Client: Which surface of the target does this nanobody cover?

Consultant: It covers an exposed strand and the neighbouring loops, a patch rich in aromatic residues and prolines, on an AraC family ligand binding domain-containing protein from Chloroflexota. All structures here are predicted, and the binding outcomes are computed from them, not measured.

Client: The target sequence is: MELKITPWTKEETATADELLEQMDDYDSKVYRWASPPDYVFAGHTHGYHKLLYVVEGSIKFDFPTRHKSVTLNPGDRLELPAGIRHSAIAGASGVECLEAHIY

The starting nanobody, numbered sequentially and not by an antibody scheme, is: EVQLVESGGGVVQPGGSLRLSCAASGFTFSDYAMYWYRQAAGIERELIASIFNNNFAYYVDSVKGRFTISRDNSENTMYLQMNSLRAEDTGLYYCAKGARPTGVIGFTAEFMDYWGQGTLVTVSS

Predicted complex (target, then binder):
Amino acid sequence: MELKITPWTKEETATADELLEQMDDYDSKVYRWASPPDYVFAGHTHGYHKLLYVVEGSIKFDFPTRHKSVTLNPGDRLELPAGIRHSAIAGASGVECLEAHIY
Amino acid sequence: EVQLVESGGGVVQPGGSLRLSCAASGFTFSDYAMYWYRQAAGIERELIASIFNNNFAYYVDSVKGRFTISRDNSENTMYLQMNSLRAEDTGLYYCAKGARPTGVIGFTAEFMDYWGQGTLVTVSS
């Protein structure tokens, strides 16, 4: 798995049901969560691969070891390989996400 | 030992109101998100409202505008104000504690580690 961002490209706003359908192919448990505006997720790593979709709001990820930063908006998908250091901050309206872990 | 004790359930007519309380002990209440679940007979327990360790809250669509979750960190107590009650709101109401001191609310069971015993709400004419 490579660090990859796939933006939402359809004219209509993505729905949670559409995003859940895209996650069905991974046969993984889905975690649904939300964070309040401007919440800071401290830098860390994971021992698993992460698949994440934004349902509502926004979140900005920073990948200091890759010199890369990206803001995810509704419908956007992040594939985050195990061991990649990252931090994040929720946008001004908060964020709601669907997340799966791949081992 | 973590304890969560719900109270305030009862019998009420459609359109009525109830206020539930969840008294918490055995942990630093102010550090954790807290949750209200309900369970109707023969149905799986469903999340209905969530609150961060502050007053930022989330509600499922079926209760938005009718229910209000709140917390008093100085009293280690969470509340659920239920207005405009309907027959489909009948069930056993549980509070749950967030599993980690975190700045997120979860919508799936792995975000919770303790539940109370529940308080019964019956909405009938």
């Amino acid at each position: 798995m490579e660090l990859k961002i796939t933006p939402w490209t359809k004219e209509e706003t993505a729905t949670a049901d559409e995003l859940l359908e895209q996650m069905d192919d991974y046969d993984s448990k889905v975690y649904r969560w939300a964070s309040p505006p401007d919440y800071v997720f401290a830098g860390h790593t994971h021992g698993y691969h992460k698949l994440l979709y934004v349902v509502e709001g926004s979140i900005k990820f920073d990948f200091p070891t890759r010199h890369k930063s990206v803001t995810l908006n509704p419908g956007d998908r992040l594939e985050l390989p195990a061991g990649i250091r990252h931090s994040a901050i929720a946008g001004a309206s908060g964020v709601e996400c669907l997340e799966a872990h791949i081992y | 030992e973590v304890q969560l004790v719900e109270s305030g359930g009862g019998v009420v007519q459609p359109g009525g109101s109830l206020r539930l309380s969840c008294a918490a002990s055995g942990f630093t209440f102010s550090d954790y998100a807290m949750y209200w679940y309900r369970q109707a007979a023969g149905i799986e327990r469903e999340l209905i409202a969530s609150i961060f360790n502050n007053n930022f809250a989330y509600y499922v669509d079926s209760v938005k505008g009718r229910f209000t979750i709140s917390r008093d960190n100085s009293e280690n107590t969470m509340y659920l104000q239920m207005n405009s009650l309907r027959a489909e709101d009948t069930g056993l109401y549980y509070c749950a504690k967030g599993a980690r001191p975190t700045g997120v609310i979860g919508f799936t069971a792995e975000f919770m580690d303790y539940w109370g015993q529940g308080t019964l709400v019956t909405v009938s004419s």

Take Phe56Met with Glu110Trp. The binder's Phe56, in CDR2, rests on target Pro36 and Pro37. Its Glu110, in CDR3, forms a salt bridge with target Lys29 and lies against Tyr31. Is predicted binding better, worse or the same?

Consultant: Far worse, so the start remains the best design so far. The mutant has no reliable pose. Losing either the ring on the prolines or the charge pair could be responsible.

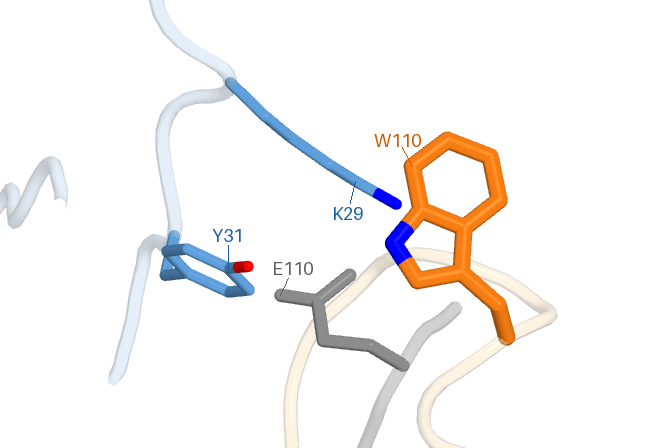
Glu110Trp, laid onto the earlier pose near target Lys29 and Tyr31, with the old side chain gray, the new one orange and target residues blue. Dashes in these pictures mark polar contacts in a single prediction; the discussion ignores those that don't recur across predictions.

Client: The binder's Phe111 packs against target Tyr31 and Trp33. Characterise the predicted outcome of Phe111Val.

Consultant: Severely impaired binding, and the mutation is dropped. No convincing complex emerges. Valine is probably too short to reach across those aromatic rings.

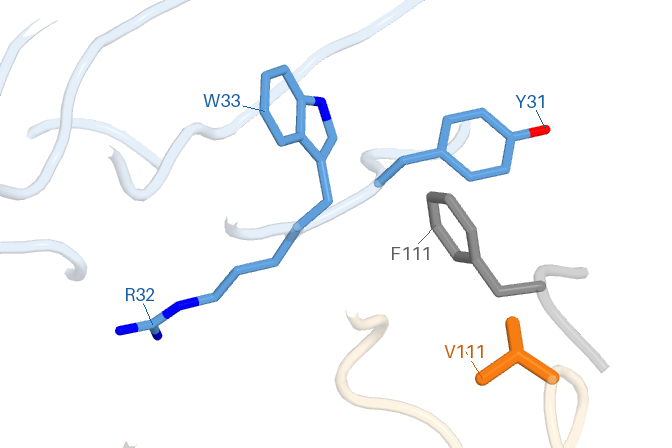
Phe111Val beside target Tyr31, Arg32 and Trp33.

Client: The binder's Thr108 only grazes target Val30 and Arg32. Which way does predicted affinity move with Thr108Asn?

Consultant: It stays about where it is, so the start stands. Asn108 hydrogen bonds to the backbone of both residues, but binder Phe107 and Phe111 lose their packing on target Trp33, as does Glu110 on target Tyr31. The gains and losses may cancel.

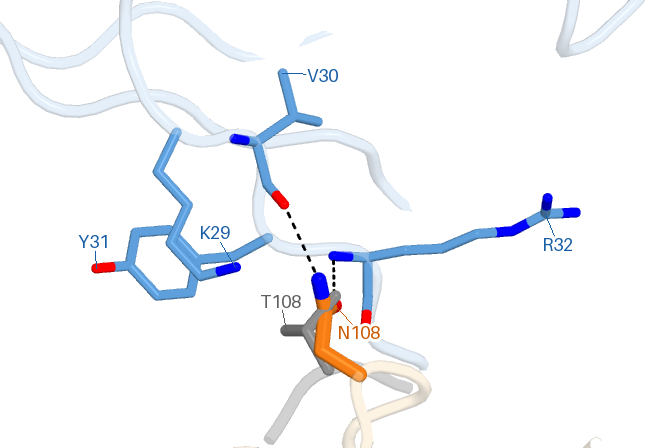
Thr108Asn with target Lys29, Val30, Tyr31 and Arg32.

Client: Consider Gly103Pro, Glu110Arg and Phe111Leu together. The backbone of binder Gly103 hydrogen bonds to target Tyr39, while the other two cover target Lys29, Tyr31 and Trp33. Is this mutant predicted to be better, worse or the same?

Consultant: Far worse, and it is set aside with no dependable pose. Arginine might repel Lys29, and proline restricts the backbone, but this mutant cannot assign blame among the three.

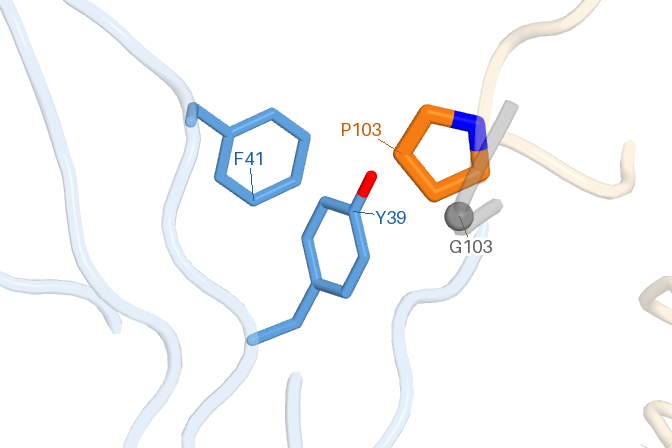
Gly103Pro near target Tyr39 and Phe41.

Client: How would you characterise Gly98Pro with Glu110Asp? Binder Gly98 has no steady contact with the target, while Glu110 pairs with target Lys29.

Consultant: Predicted binding is greatly impaired, so the start stays. The nanobody's placement becomes uncertain. Aspartate keeps the charge with less reach, and proline may distort the base of CDR3. Either could account for the result.

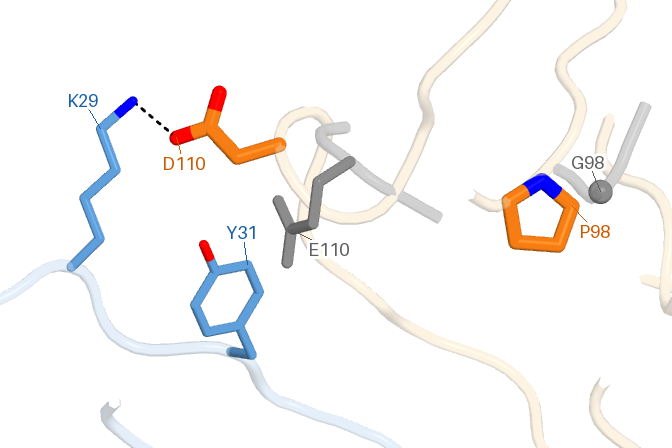
Glu110Asp and Gly98Pro, with target Lys29 and Tyr31.

Client: Where does affinity go with Phe56Trp plus Thr108Asn? The phenylalanine sits on target Pro36 and Pro37, and the threonine brushes target Val30 and Arg32.

Consultant: Upward, in the predictions, making this the best design so far. Trp56 covers the same prolines and Asn108 bonds to the backbone of Val30 and Arg32, though binder Glu110 stops packing on target Tyr31. Since Thr108Asn alone changes little, tryptophan probably supplies the gain, alone or in concert with it. Its broader face should suit the proline rings.

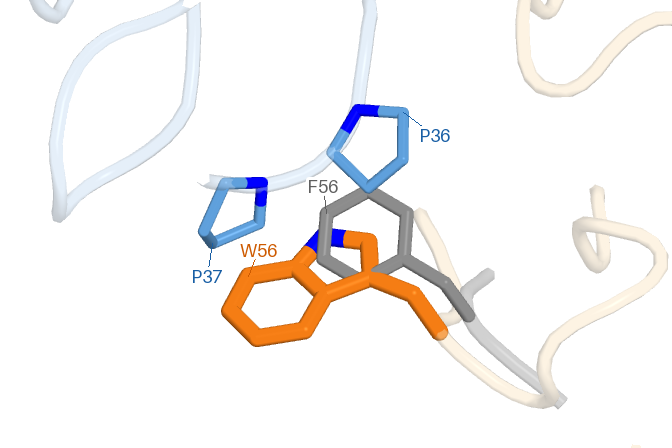
Phe56Trp against target Pro36 and Pro37.

Client: On that design, take Phe52Leu, Val104Trp and Gly106Glu. Binder Phe52 contacts target Ala34, Ser35 and Pro36, Val104 contacts target Trp33 and Phe41, and Gly106 skims target Arg32 and Trp33. Better, worse or the same?

Consultant: Predicted binding is better, and all three carry forward. Leu52 keeps only Pro36, Trp104 lies against target Ser35, Tyr39 and Phe41, and Glu106 still makes only light contact. A large ring plausibly suits that aromatic patch, but its share of the gain is not isolated.

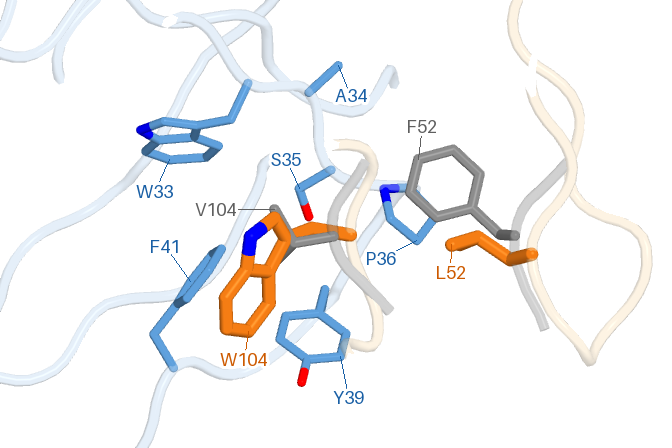
Val104Trp and Phe52Leu among target Trp33, Ala34, Ser35, Pro36, Tyr39 and Phe41.

Client: Characterise Glu106Arg, which reverses the charge of a binder residue just touching target Arg32 and Trp33.

Consultant: Predicted binding is essentially unchanged, so Glu106 stays. Arginine touches the same pair just as lightly, suggesting that charge matters little here. Elsewhere, binder Tyr58 gains packing on target Glu96 and binder Trp104 on target Trp33, while binder Asp61 comes close to the like charge of target Glu56.

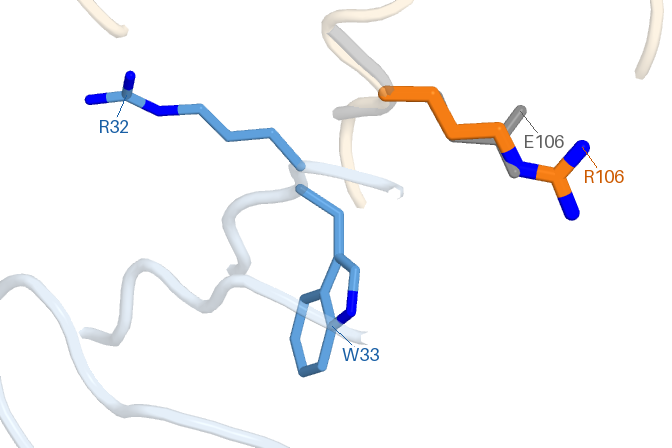
Glu106Arg next to target Arg32 and Trp33.

Client: Binder Trp104 lies on target Ser35, Tyr39 and Phe41, and Phe111 on target Tyr31. Which direction does modelled affinity take with Trp104Val and Phe111Asp?

Consultant: Downward, and neither is kept. Val104 contacts target Trp33, Ala34, Ser35 and Phe41, but not Tyr39. Asp111 takes over the salt bridge to target Lys29 from binder Glu110, and binder Asn108 loses its bond to target Arg32. Reduced cover of the two tyrosines is a plausible cost, though the mutations cannot be separated.

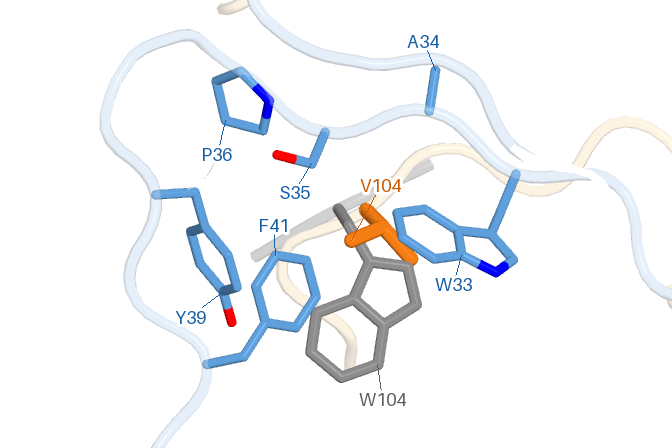
Trp104Val with target Trp33, Ala34, Ser35, Tyr39 and Phe41.

Client: With binder Phe111 resting on target Tyr31, is Phe111Leu alone better, worse or the same as the best design so far?

Consultant: Better, by prediction, and it is adopted. Leu111 also packs against Tyr31, so the contacts do not explain the gain. Leucine may fit more easily than a rigid ring while keeping reach that valine lacks, although the valine result comes from the starting design.

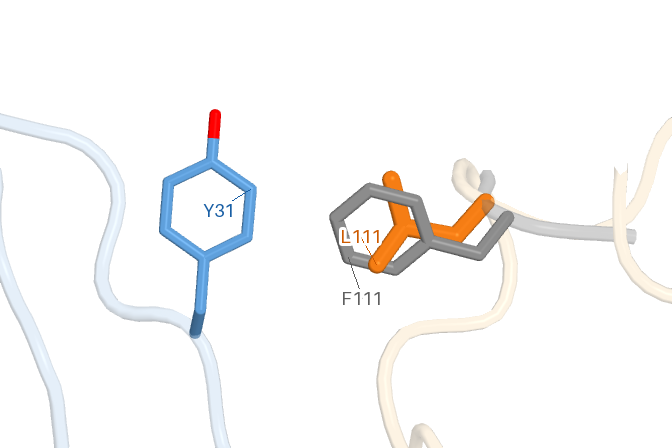
Phe111Leu beside target Tyr31.

Client: Binder Ile105 makes a backbone-to-backbone hydrogen bond with target Ala34. What is the expected outcome of Ile105Pro?

Consultant: Badly impaired binding, so isoleucine stays. There is no trustworthy pose to inspect. Proline lacks an amide hydrogen and fits poorly in a strand, so it probably disrupts the pairing between CDR3 and the target.

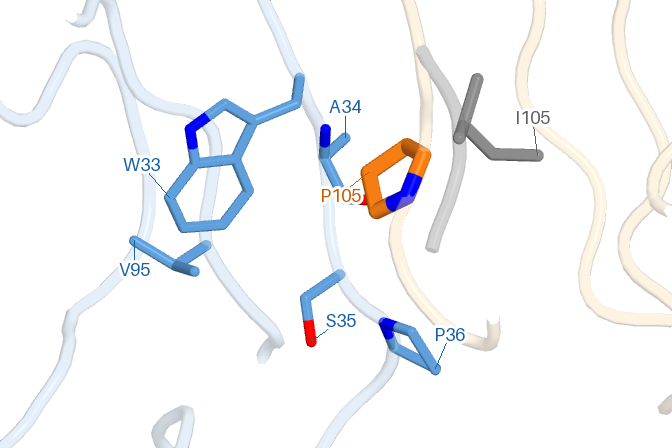
Ile105Pro, laid onto the earlier pose near target Trp33, Ala34, Ser35, Pro36 and Val95.

Client: Now take Gly103Asp, Glu106Arg and Phe107Tyr. Binder Gly103 grazes target Pro36 and Tyr39, and Glu106 grazes target Arg32 and Trp33. Binder Phe107 pairs with the backbone of Arg32 and packs against target Arg32, Trp33, Ala34 and Glu96. Which way does predicted affinity move?

Consultant: Steeply downward, and none is retained. Asp103 packs on Tyr39 and Arg106 brushes Arg32. Tyr107 keeps the backbone bond and adds a hydrogen bond to Glu96, but loses Ala34. Further contacts appear, including a salt bridge from binder Lys64 to target Glu56, so the contacts do not explain the fall. Because Glu106Arg alone is neutral, suspicion falls on the other two or on the combination.

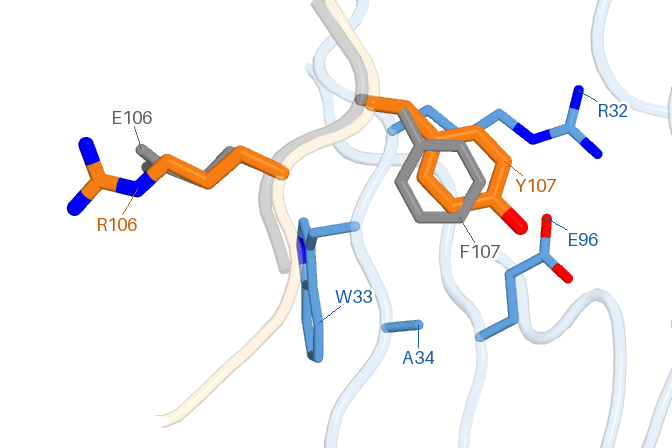
Phe107Tyr and Glu106Arg with target Arg32, Trp33, Ala34 and Glu96.

Client: Binder Leu52 touches target Pro36, while Asn108 bonds to the backbone of target Val30 and Arg32 and leans on Tyr31. Is Leu52Phe with Asn108Leu better, worse or the same?

Consultant: Far worse in predicted binding, and both are dropped. Phe52 touches target Ser35 and Pro36, binder Trp56 loses Ser35, and binder Ile105 gains packing on target Ala34. Leu108 keeps Tyr31, but its side chain cannot make the hydrogen bonds. That loss is a likely contributor, though the ring at position 52 may share the blame.

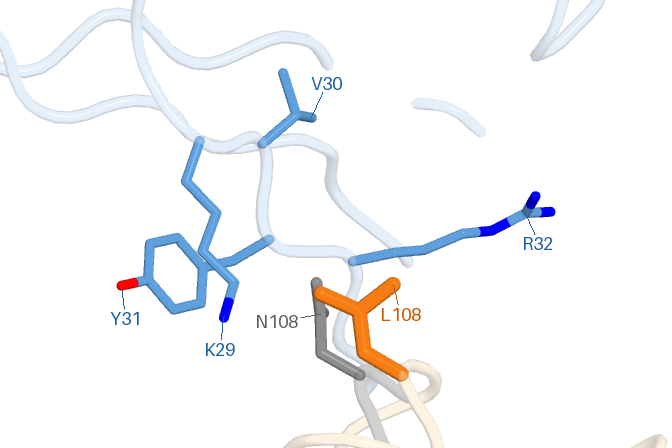
Asn108Leu alongside target Lys29, Val30, Tyr31 and Arg32.

Client: Characterise Phe107Ile. The phenylalanine has its backbone bond to target Arg32 and its ring among Arg32, Trp33, Ala34 and Glu96.

Consultant: Modelled binding is about unchanged, so Phe107 remains. Isoleucine preserves the backbone bond and the packing except on Ala34, while binder Tyr58 picks up target Ala34 and Glu96. The ring appears dispensable, perhaps because Tyr58 compensates.

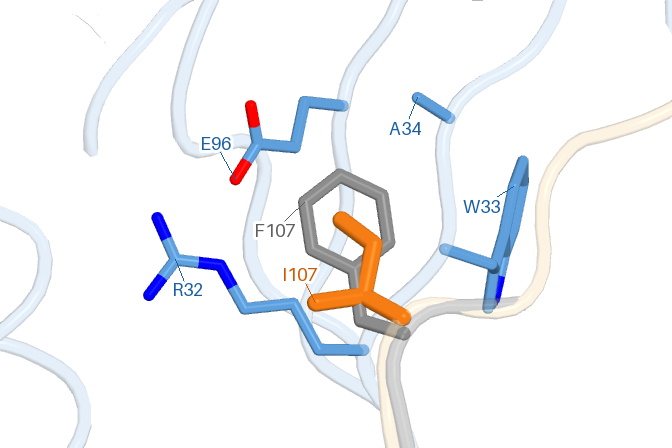
Phe107Ile among target Arg32, Trp33, Ala34 and Glu96.

Client: Where does computed affinity go with Leu52His, replacing the leucine on target Pro36?

Consultant: Downward, so leucine stays. His52 still contacts Pro36, and binder Trp56 and Trp104 gain target Ala34 and Trp33 respectively. The contacts offer no clear cause, but a polar ring may suit the nonpolar proline less well.

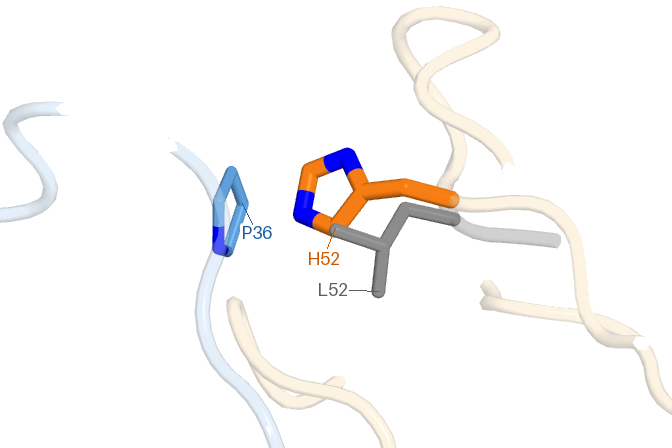
Leu52His against target Pro36.

Client: Binder Tyr58, in CDR2, makes only glancing contact with target Glu96. Is Tyr58Leu predicted to bind better, worse or the same?

Consultant: Better, and it becomes the best design so far. Leu58 merely brushes target Ala34, but binder Trp56 now packs there, and binder Trp104 reaches target Trp33. The benefit may be indirect, letting neighbours settle. However, Leu52His gains those same contacts and fares worse, so they cannot be the whole explanation.

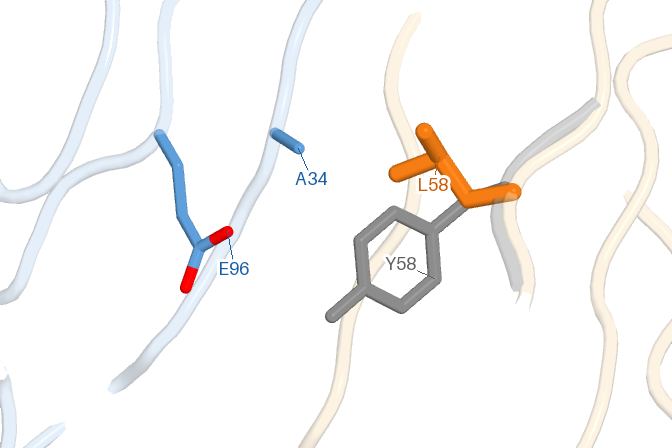
Tyr58Leu near target Ala34 and Glu96.

Client: How would you characterise Leu52Trp, again replacing the leucine that rests on target Pro36?

Consultant: Predicted binding is heavily impaired, and the mutation is rejected. Trp52 reaches target Tyr39 as well as Pro36, while binder Trp104 loses Tyr39 and binder Asn108 loses its packing on target Tyr31. The two tryptophans probably compete for space.

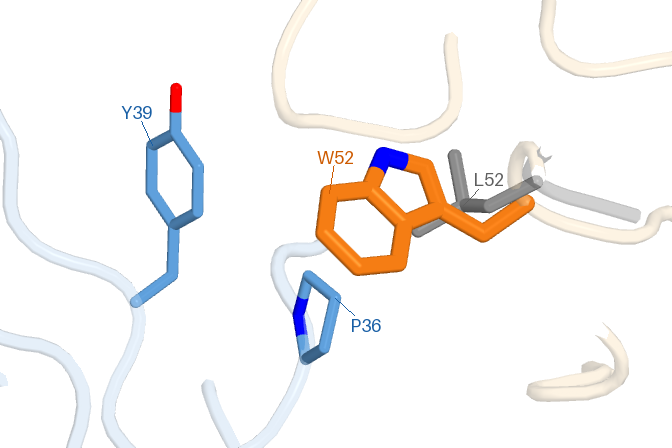
Leu52Trp with target Pro36 and Tyr39.

Client: Which design is best overall?

Consultant: The one carrying Phe52Leu, Phe56Trp, Tyr58Leu, Val104Trp, Gly106Glu, Thr108Asn and Phe111Leu. It is predicted to bind far better than the start, with a confidently modelled interface.

Its sequence is: EVQLVESGGGVVQPGGSLRLSCAASGFTFSDYAMYWYRQAAGIERELIASILNNNWALYVDSVKGRFTISRDNSENTMYLQMNSLRAEDTGLYYCAKGARPTGWIEFNAELMDYWGQGTLVTVSS

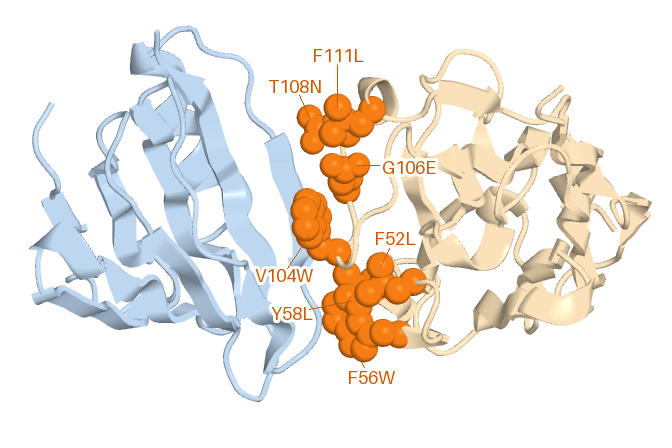
The whole final complex, with the target pale blue, the binder pale orange and side chains that differ from the start as orange spheres.

Client: What does this target want from a binder?

Consultant: The predictions favor a CDR3 that pairs with the exposed strand, through backbone bonds from binder Ile105 to target Ala34 and from binder Phe107 to target Arg32. Position 107 accepts either phenylalanine or isoleucine, and asparagine at 108 adds bonds to the target backbone.

Around that pairing, they favor large aromatics at binder position 56, over target Pro36 and Pro37, and probably at 104, against target Trp33, Tyr39 and Phe41. Medium-sized, nonpolar leucine does best among the residues tried at binder positions 52, 58 and 111. Binder Glu110 seems worth keeping opposite target Lys29, although it is never changed alone, while position 106 tolerates either charge.

They argue against proline in the paired stretch, histidine or tryptophan at 52, and valine at 111. Replacing binder Gly103 or making position 108 nonpolar also looks risky, though that evidence comes only from combined mutations.